A nanobody against a Bacillaceae cupin domain-containing protein

The starting design was a nanobody (VHH) that sat against strands and loops of a cupin domain-containing protein from Bacillaceae, using all three CDRs and part of its framework. Every structure here was predicted, and every binding outcome was computed from those models rather than measured.

Target sequence: MKLFRFAQEEGTLITQYDSHFKMTKLLANTGDVHMSCMYVNSGDCIGTHETTVPQLFLVVQGEGIVRGSDKQEMRVKAGEAAFWKAGEYHAARSETGMMAIVIEGLDIKPDQFMKEFLPTPTPETSLY

Starting nanobody: QVQLQESGGGLVQPGGSLRLSCAASGRTINEFFTSWFRQAPGKEREFVAVASPGLRLIFYADSVQGRFTVSRDDAKNTVYLQMNSLKPEDTAVYYCAIKDFPTKGPPKVYWGQGTQVTVSA

Predicted starting complex, target first:
């Protein structure tokens, strides 16, 4: 599992056509992709299962916990994303609720567009 | 409902070839992302290959890249895994899977029952 930032701090200022906004590119040059909006409400979860199609899980609102095949749980918040390659196990949950945009497809290359980060595990991860 | 049936497994000598088949019933297999996984005795199931609908894009595990090829036969509603230059470490039960993304409801993965491949010296 790799984690990425797409929050406005990583964004590019766009001024074309007298514009003023920040843009973070998420993907490009994809073939077949599927996109969904997932609401992981307080106490809800995405149960552990195999990733058969690469998945980008973009937290847009709230925060939650993501887990890959290494079973290490990592906190993610709005402007952060998790990416699971085919063959990894994945899971997610939220104590307080989150909304995520989920993109599934083969040609999703988040490291080409978004900055990867290595989060410190939560202090409570070792207590579970 | 969709049903998957793998076939084409067997015993082969190192350096040999096999072609696995994944036949779908109930729906057109080209509607789905199609995956191959394998599980050796005492090991976790591992990724082999994944293809987008219609095989527009195909990704392989590094361990099989250049030796294994995914193909299809639309008339038979079947996806194939051509396995060349087989090694003893390719010995496993091979599974095909499809992922469906219905217009309504959650995405769903369907697994076949698996077919045994044994590569013995």
């Amino acid at each position: 599992m790799k984690l990425f930032r797409f929050a406005q701090e990583e964004g590019t200022l766009i001024t074309q056509y007298d514009s003023h906004f920040k843009m973070t590119k998420l993907l490009a040059n994809t073939g077949d992709v599927h996109m969904s909006c997932m609401y992981v409400n307080s106490g809800d979860c995405i149960g552990t299962h195999e990733t058969t199609v690469p998945q980008l899980f973009l937290v847009v609102q709230g925060e939650g916990i993501v887990r890959g095949s290494d079973k290490q749980e990592m906190r993610v918040k709005a402007g952060e994303a998790a990416f699971w390659k085919a063959g990894e196990y994945h899971a997610a949950r939220s104590e307080t609720g989150m909304m995520a945009i989920v993109i599934e497809g083969l040609d999703i290359k988040p490291d080409q567009f978004m900055k990867e980060f290595l989060p410190t595990p939560t202090p409570e991860t070792s207590l579970y | 409902q969709v049903q998957l049936q793998e076939s084409g497994g067997g015993l082969v000598q190192p350096g040999g070839s096999l072609r696995l088949s994944c036949a779908a019933s109930g729906r057109t297999i080209n509607e789905f992302f199609t995956s191959w996984f394998r599980q050796a005795p005492g090991k976790e199931r591992e990724f082999v290959a994944v293809a987008s609908p219609g095989l527009r894009l195909i990704f392989y595990a590094d361990s099989v890249q250049g030796r294994f090829t995914v193909s299809r036969d639309d008339a038979k509603n079947t996806v194939y895994l051509q396995m060349n230059s087989l090694k003893p470490e390719d010995t496993a039960v091979y599974y095909c899977a499809i992922k469906d993304f219905p217009t309504k409801g959650p995405p769903k993965v369907y697994w076949g029952q698996g077919t045994q491949v044994t590569v013995s010296a």

Residues are numbered sequentially along each chain, not by an antibody scheme. In CDR1, the binder's F33 lay across target D32, H34, V53, G105 and L106. CDR2 gathered V50, S52, L57 and F59 around target L106, while its P53 and R56 met target D32. From CDR3, K99 and F101 reached target E104. Framework residues F37, R45, F47 and W111 covered the target patch formed by E50, T52, A86 and G87.

1. The first candidate was S35Y, at a CDR1 serine that hydrogen-bonded to the backbone of target T52. Against the target, this variant was predicted to perform far worse than the starting design, which remained the baseline. No reliable bound arrangement emerged. A tyrosine ring probably could not fit where a small hydroxyl had approached the target's main chain.

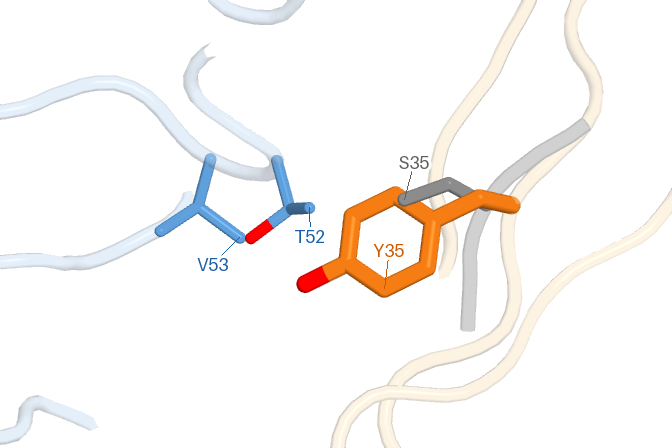
S35Y beside target T52 and V53, with the old side chain in gray, the new one in orange and target residues in blue. The close-ups each come from a single predicted structure, whose polar contacts are dashed; the discussion ignores those that don't recur across predictions.

2. A51F enlarged a CDR2 alanine that only grazed target L106. With this swap included, the binder was expected to underperform the baseline. The model could not place it with confidence, and so slight an original contact explains little, though the ring may have disturbed the CDR2 residues on either side.

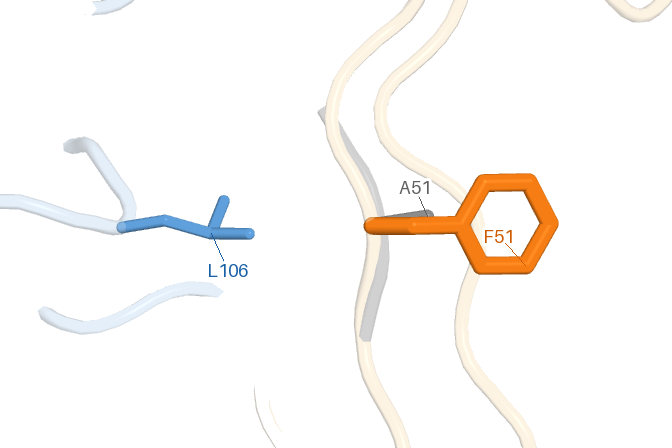
A51F with target L106.

3. F101E put an acid in CDR3 where a phenylalanine had rested on target H34 and E104. With it introduced, predicted affinity fell. The docking became uncertain, plausibly because the swap removed aromatic packing and brought a negative charge toward the target's E104.

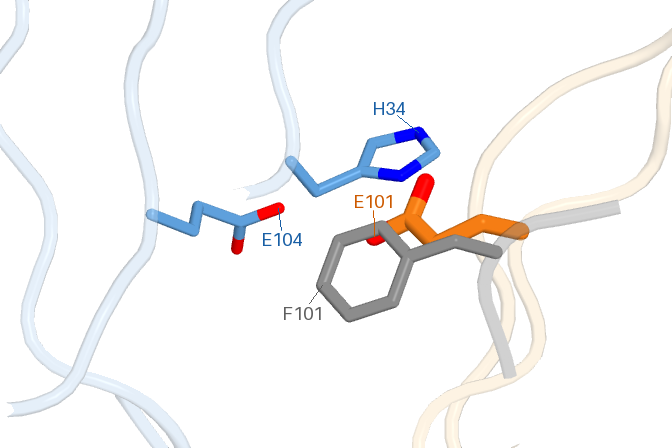
F101E with target H34 and E104.

4. K99H replaced the CDR3 lysine that lay against target V53 and formed a salt bridge with target E104. The variant performed worse than the baseline in the prediction. Histidine still touched V53 and hydrogen-bonded to target T52 and E104, but the binder's F101 lost its contact with E104. The new bonds apparently did not repay the cost of fitting a rigid ring in place of the lysine.

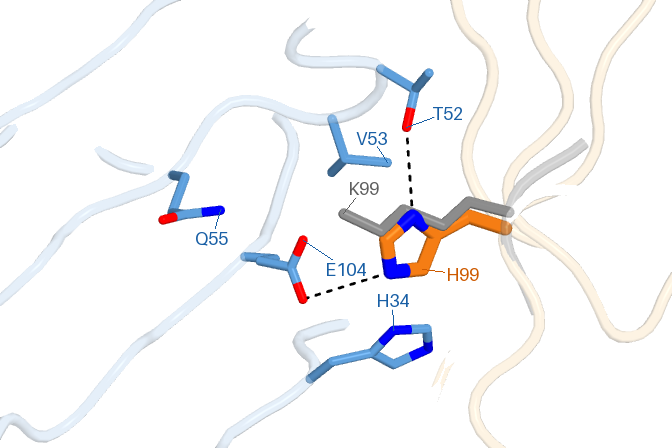
K99H among target H34, T52, V53, Q55 and E104.

5. F101I exchanged the ring lying on target H34 and E104 for a branched aliphatic side chain. A binder carrying it was expected to fall short of the baseline, and it had no dependable placement. Since both glutamate and isoleucine did worse here, the flat ring probably mattered beyond its hydrophobicity.

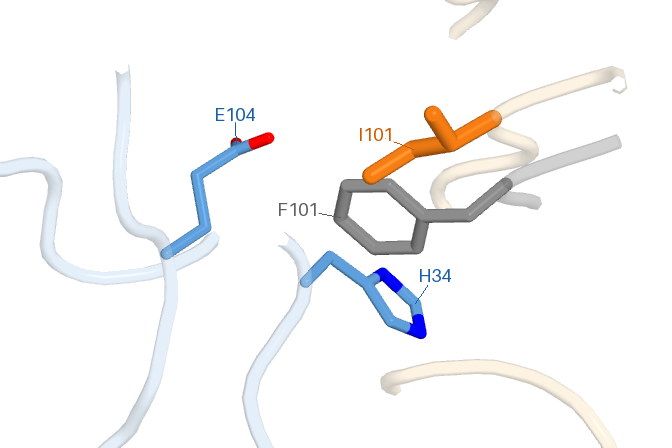
F101I with target H34 and E104.

6. V50S and P53L came together in CDR2, where the valine had touched target L106 and the proline target D32. Computed affinity fell sharply, and no convincing complex was found. Lost hydrophobic contact or a loop loosened by the removal of proline could be responsible, but this candidate could not separate them.

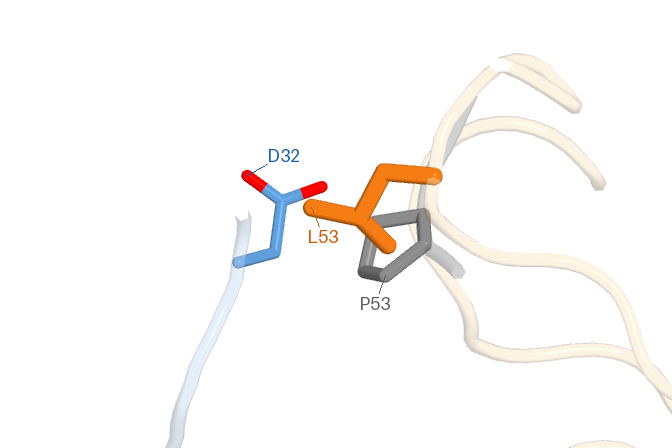
P53L, one of the paired swaps, with target D32.

7. V50Q changed only the valine packed against target L106. This variant was predicted to bind far worse than the baseline. Its position on the target was unresolved, but a longer, polar amide would probably make a poor neighbour for a leucine. The earlier candidate containing V50S was consistent with the same need for a nonpolar side chain.

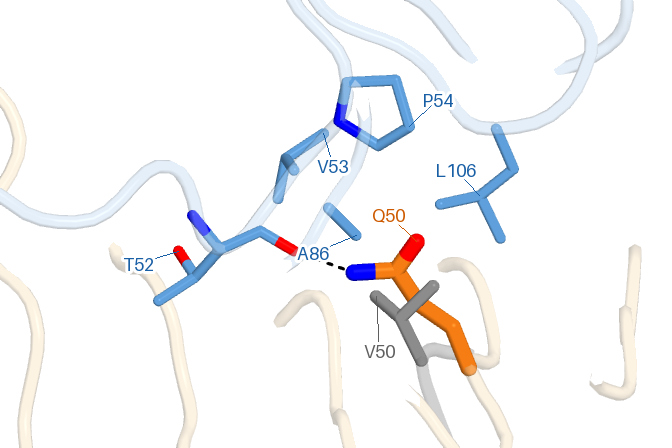
V50Q among target T52, V53, P54, A86 and L106.

8. S52M lengthened a small CDR2 residue that also touched target L106. With methionine there, the binder was expected to underperform the baseline. The model settled on no trustworthy arrangement. Although methionine generally packs well with leucine, there may have been too little room for it.

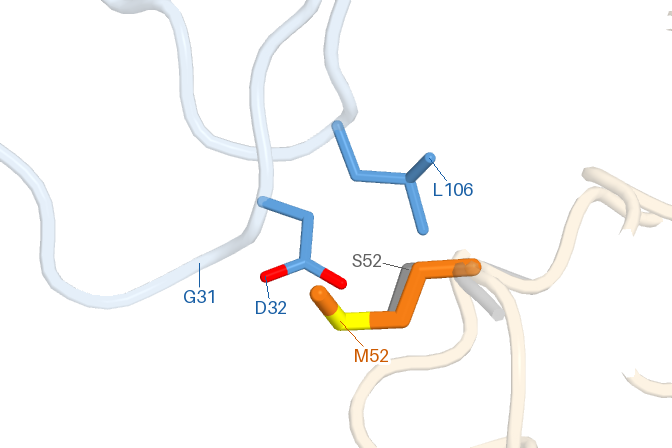
S52M with target G31, D32 and L106.

9. S52I and L57V placed beta-branched side chains at two CDR2 positions that contacted target L106. Predicted affinity dropped steeply, leaving no reliable contacts to inspect. Crowding at position 52 would agree with the methionine result, though the shorter reach of valine at 57 could also have contributed.

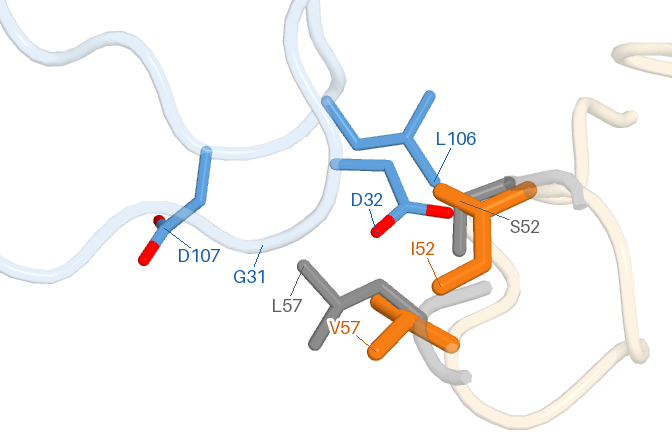
S52I and L57V with target G31, D32, L106 and D107.

10. L57Q put an amide in place of the CDR2 leucine that leaned on target L106. The variant was predicted to perform better than the baseline, and it became the new one. Glutamine kept the L106 contact and added a hydrogen bond to the backbone of target D32. Its methylenes probably supplied the packing while its tip found a polar partner, which glutamine at position 50 may have lacked.

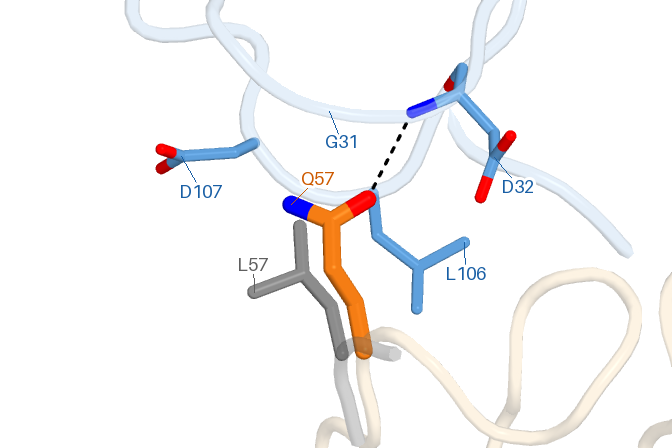
L57Q with target G31, D32, L106 and D107.

11. R56T, made on the L57Q baseline, replaced the CDR2 arginine that formed a salt bridge with target D32. With this swap, the binder was expected to bind less well. Threonine scarcely reached D32, and the hydrogen bonds from binder S52 to that residue and from binder Q57 to its backbone also disappeared. The arginine seemed to anchor a small polar network.

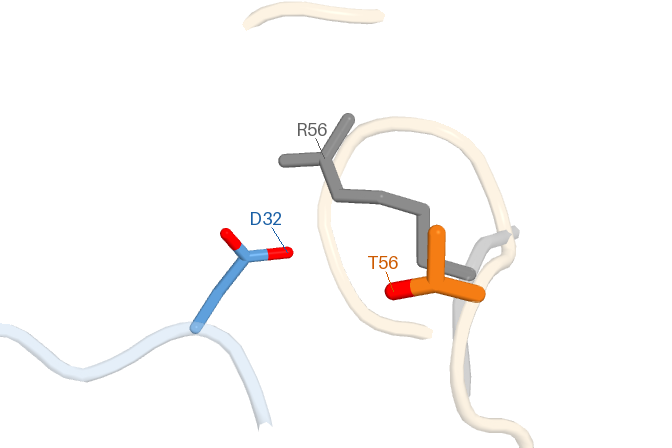
R56T with target D32.

12. K99N put a short, neutral amide in place of the CDR3 lysine that touched target V53 and paired with target E104. Modelled affinity rose, and K99N joined L57Q in the baseline. Asparagine kept the V53 contact and hydrogen-bonded to target T52, while the salt bridge and the contact of binder F101 with E104 were lost. Histidine had made a similar trade on the earlier baseline and fared worse, so the T52 bond alone was not the explanation. The smaller size of asparagine may have made the difference.

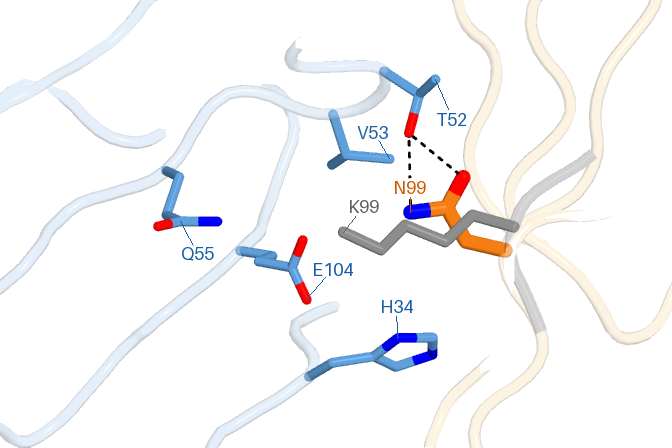
K99N among target H34, T52, V53, Q55 and E104.

13. S35Q and F101I altered the CDR1 serine bonded to the backbone of target T52 and the CDR3 ring resting on target H34. The pair performed far worse than the baseline in the prediction, with no credible docking. F101I had already been unfavorable alone. Glutamine may have added crowding at position 35, as suspected for tyrosine, but its effect was not isolated.

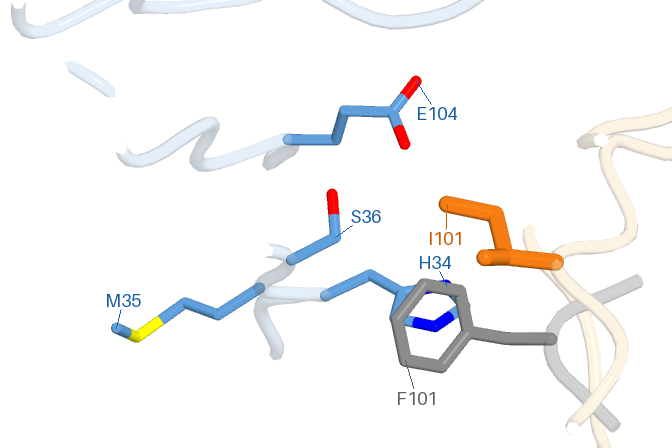
F101I, one of the paired swaps, with target H34, M35, S36 and E104.

14. F33T replaced the CDR1 phenylalanine that now spanned target D32, V33, H34, V53, G105 and L106. With threonine there, the binder was expected to trail the baseline by a wide margin. It could no longer be placed reliably, most likely because a small polar side chain could not fill the space where the ring had bridged separate stretches of the target.

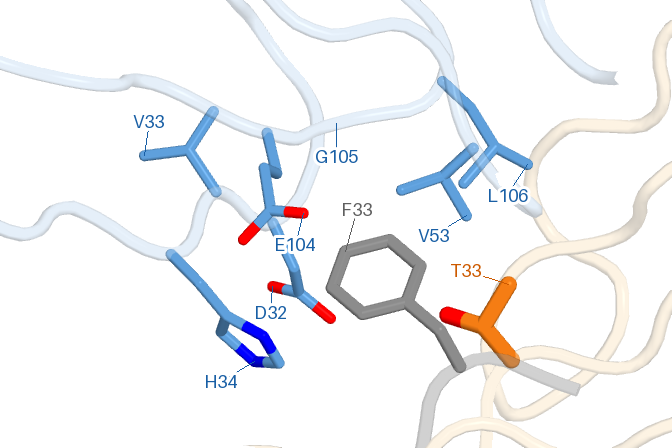
F33T among target D32, V33, H34, V53, E104, G105 and L106.

15. E31D shortened a CDR1 acid with no persistent target contact, and F59L trimmed a CDR2 ring that lay on target L106. With both introduced, predicted affinity rose, and both were carried forward. Binder D31 still made no lasting contact, and L59 still packed against L106. Meanwhile binder S35 lost its bond to the backbone of target T52, and binder N99 lost touch with target V53. These contacts did not explain the gain, and neither swap could be credited alone.

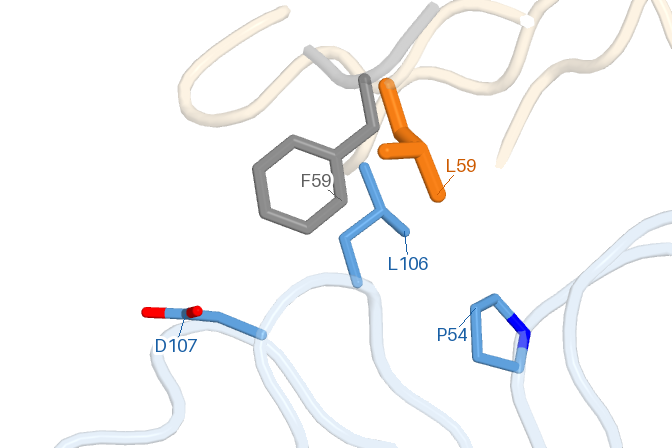
F59L, one of the paired swaps, with target P54, L106 and D107.

16. V109T introduced a hydroxyl at a CDR3 position that by now only brushed target T52. The variant was predicted to perform on par with the baseline, and the swap was not kept. Threonine touched T52 just as lightly, and binder S35 regained its bond to the T52 backbone. A similarly shaped residue at so marginal a contact probably changed little, and the restored bond brought no evident advantage.

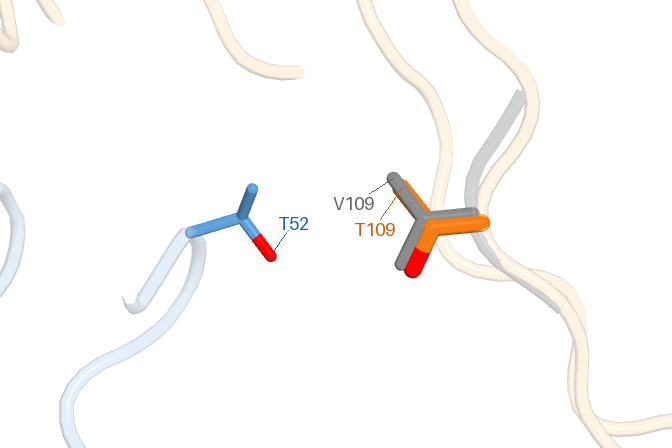
V109T with target T52.

17. F33W enlarged the CDR1 ring spanning target D32, V33, H34, V53, G105 and L106, while S52Y replaced the CDR2 serine that now touched and hydrogen-bonded to target D32. With both included, the binder was expected to fall far below the baseline. Tryptophan kept most of the ring's contacts but exchanged target L106 for E104. Tyrosine lay against target G31, D32 and L106 and bonded to the backbone of the latter two. Binder L59 and V109 gained packing against target P54 and T52, respectively. However, binder F47 lost target G87, and binder P53 and Q57 lost their packing and backbone bond, respectively, at target D32. The added bulk may have shifted the interface out of its better fit despite the new contacts, though the blame could not be assigned to one swap.

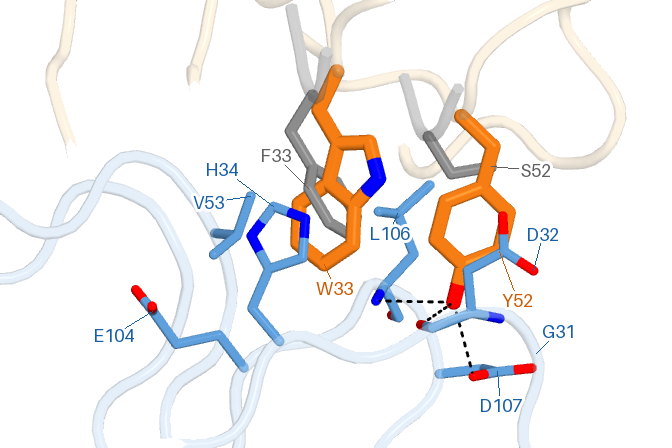
F33W and S52Y among target G31, D32, H34, V53, E104, L106 and D107.

The best design overall was candidate 15, carrying E31D, L57Q, F59L and K99N. It was predicted to bind far better than the start, with a confidently modelled interface in which its Q57 bonded to the backbone of both target T30 and D32.

Final nanobody: QVQLQESGGGLVQPGGSLRLSCAASGRTINDFFTSWFRQAPGKEREFVAVASPGLRQILYADSVQGRFTVSRDDAKNTVYLQMNSLKPEDTAVYYCAINDFPTKGPPKVYWGQGTQVTVSA

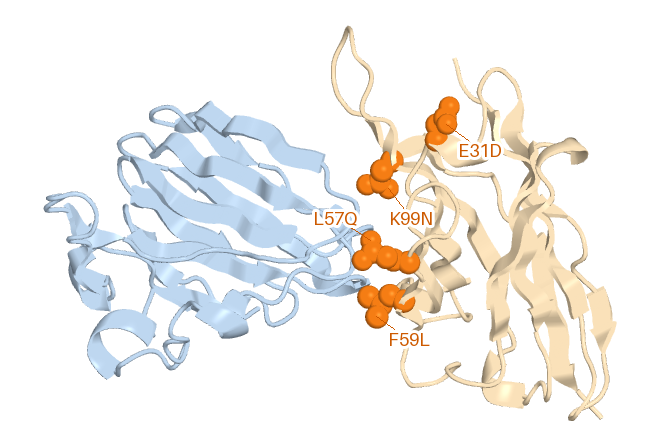
The final complex, with the target in pale blue, the binder in pale orange and the side chains that differ from the start as orange spheres.

For this target, the predictions favored a binder with phenylalanine at 33, spanning the surface from target D32 to L106, and another at 101 against target H34. Around target L106 they favored compact nonpolar packing from V50, with leucine serving at 59 alongside E31D. The target loop around D32 was best met by polar partners: arginine at 56 for the salt bridge, a small serine at 52, and glutamine at 57 for the backbone. At 99, asparagine directed toward target T52 was preferred to lysine or histidine, even without a salt bridge to target E104. The binder's framework contacts from F37, F47 and W111, and the salt bridge from its R45 to target E50, persisted but were never varied.

The predictions disfavored every candidate that enlarged the small binder residues at 35, 51 or 52, made position 50 polar, removed the ring at 33 or 101, or gave up R56. New hydrogen bonds seemed to help only when the side chain making them also fitted the available space.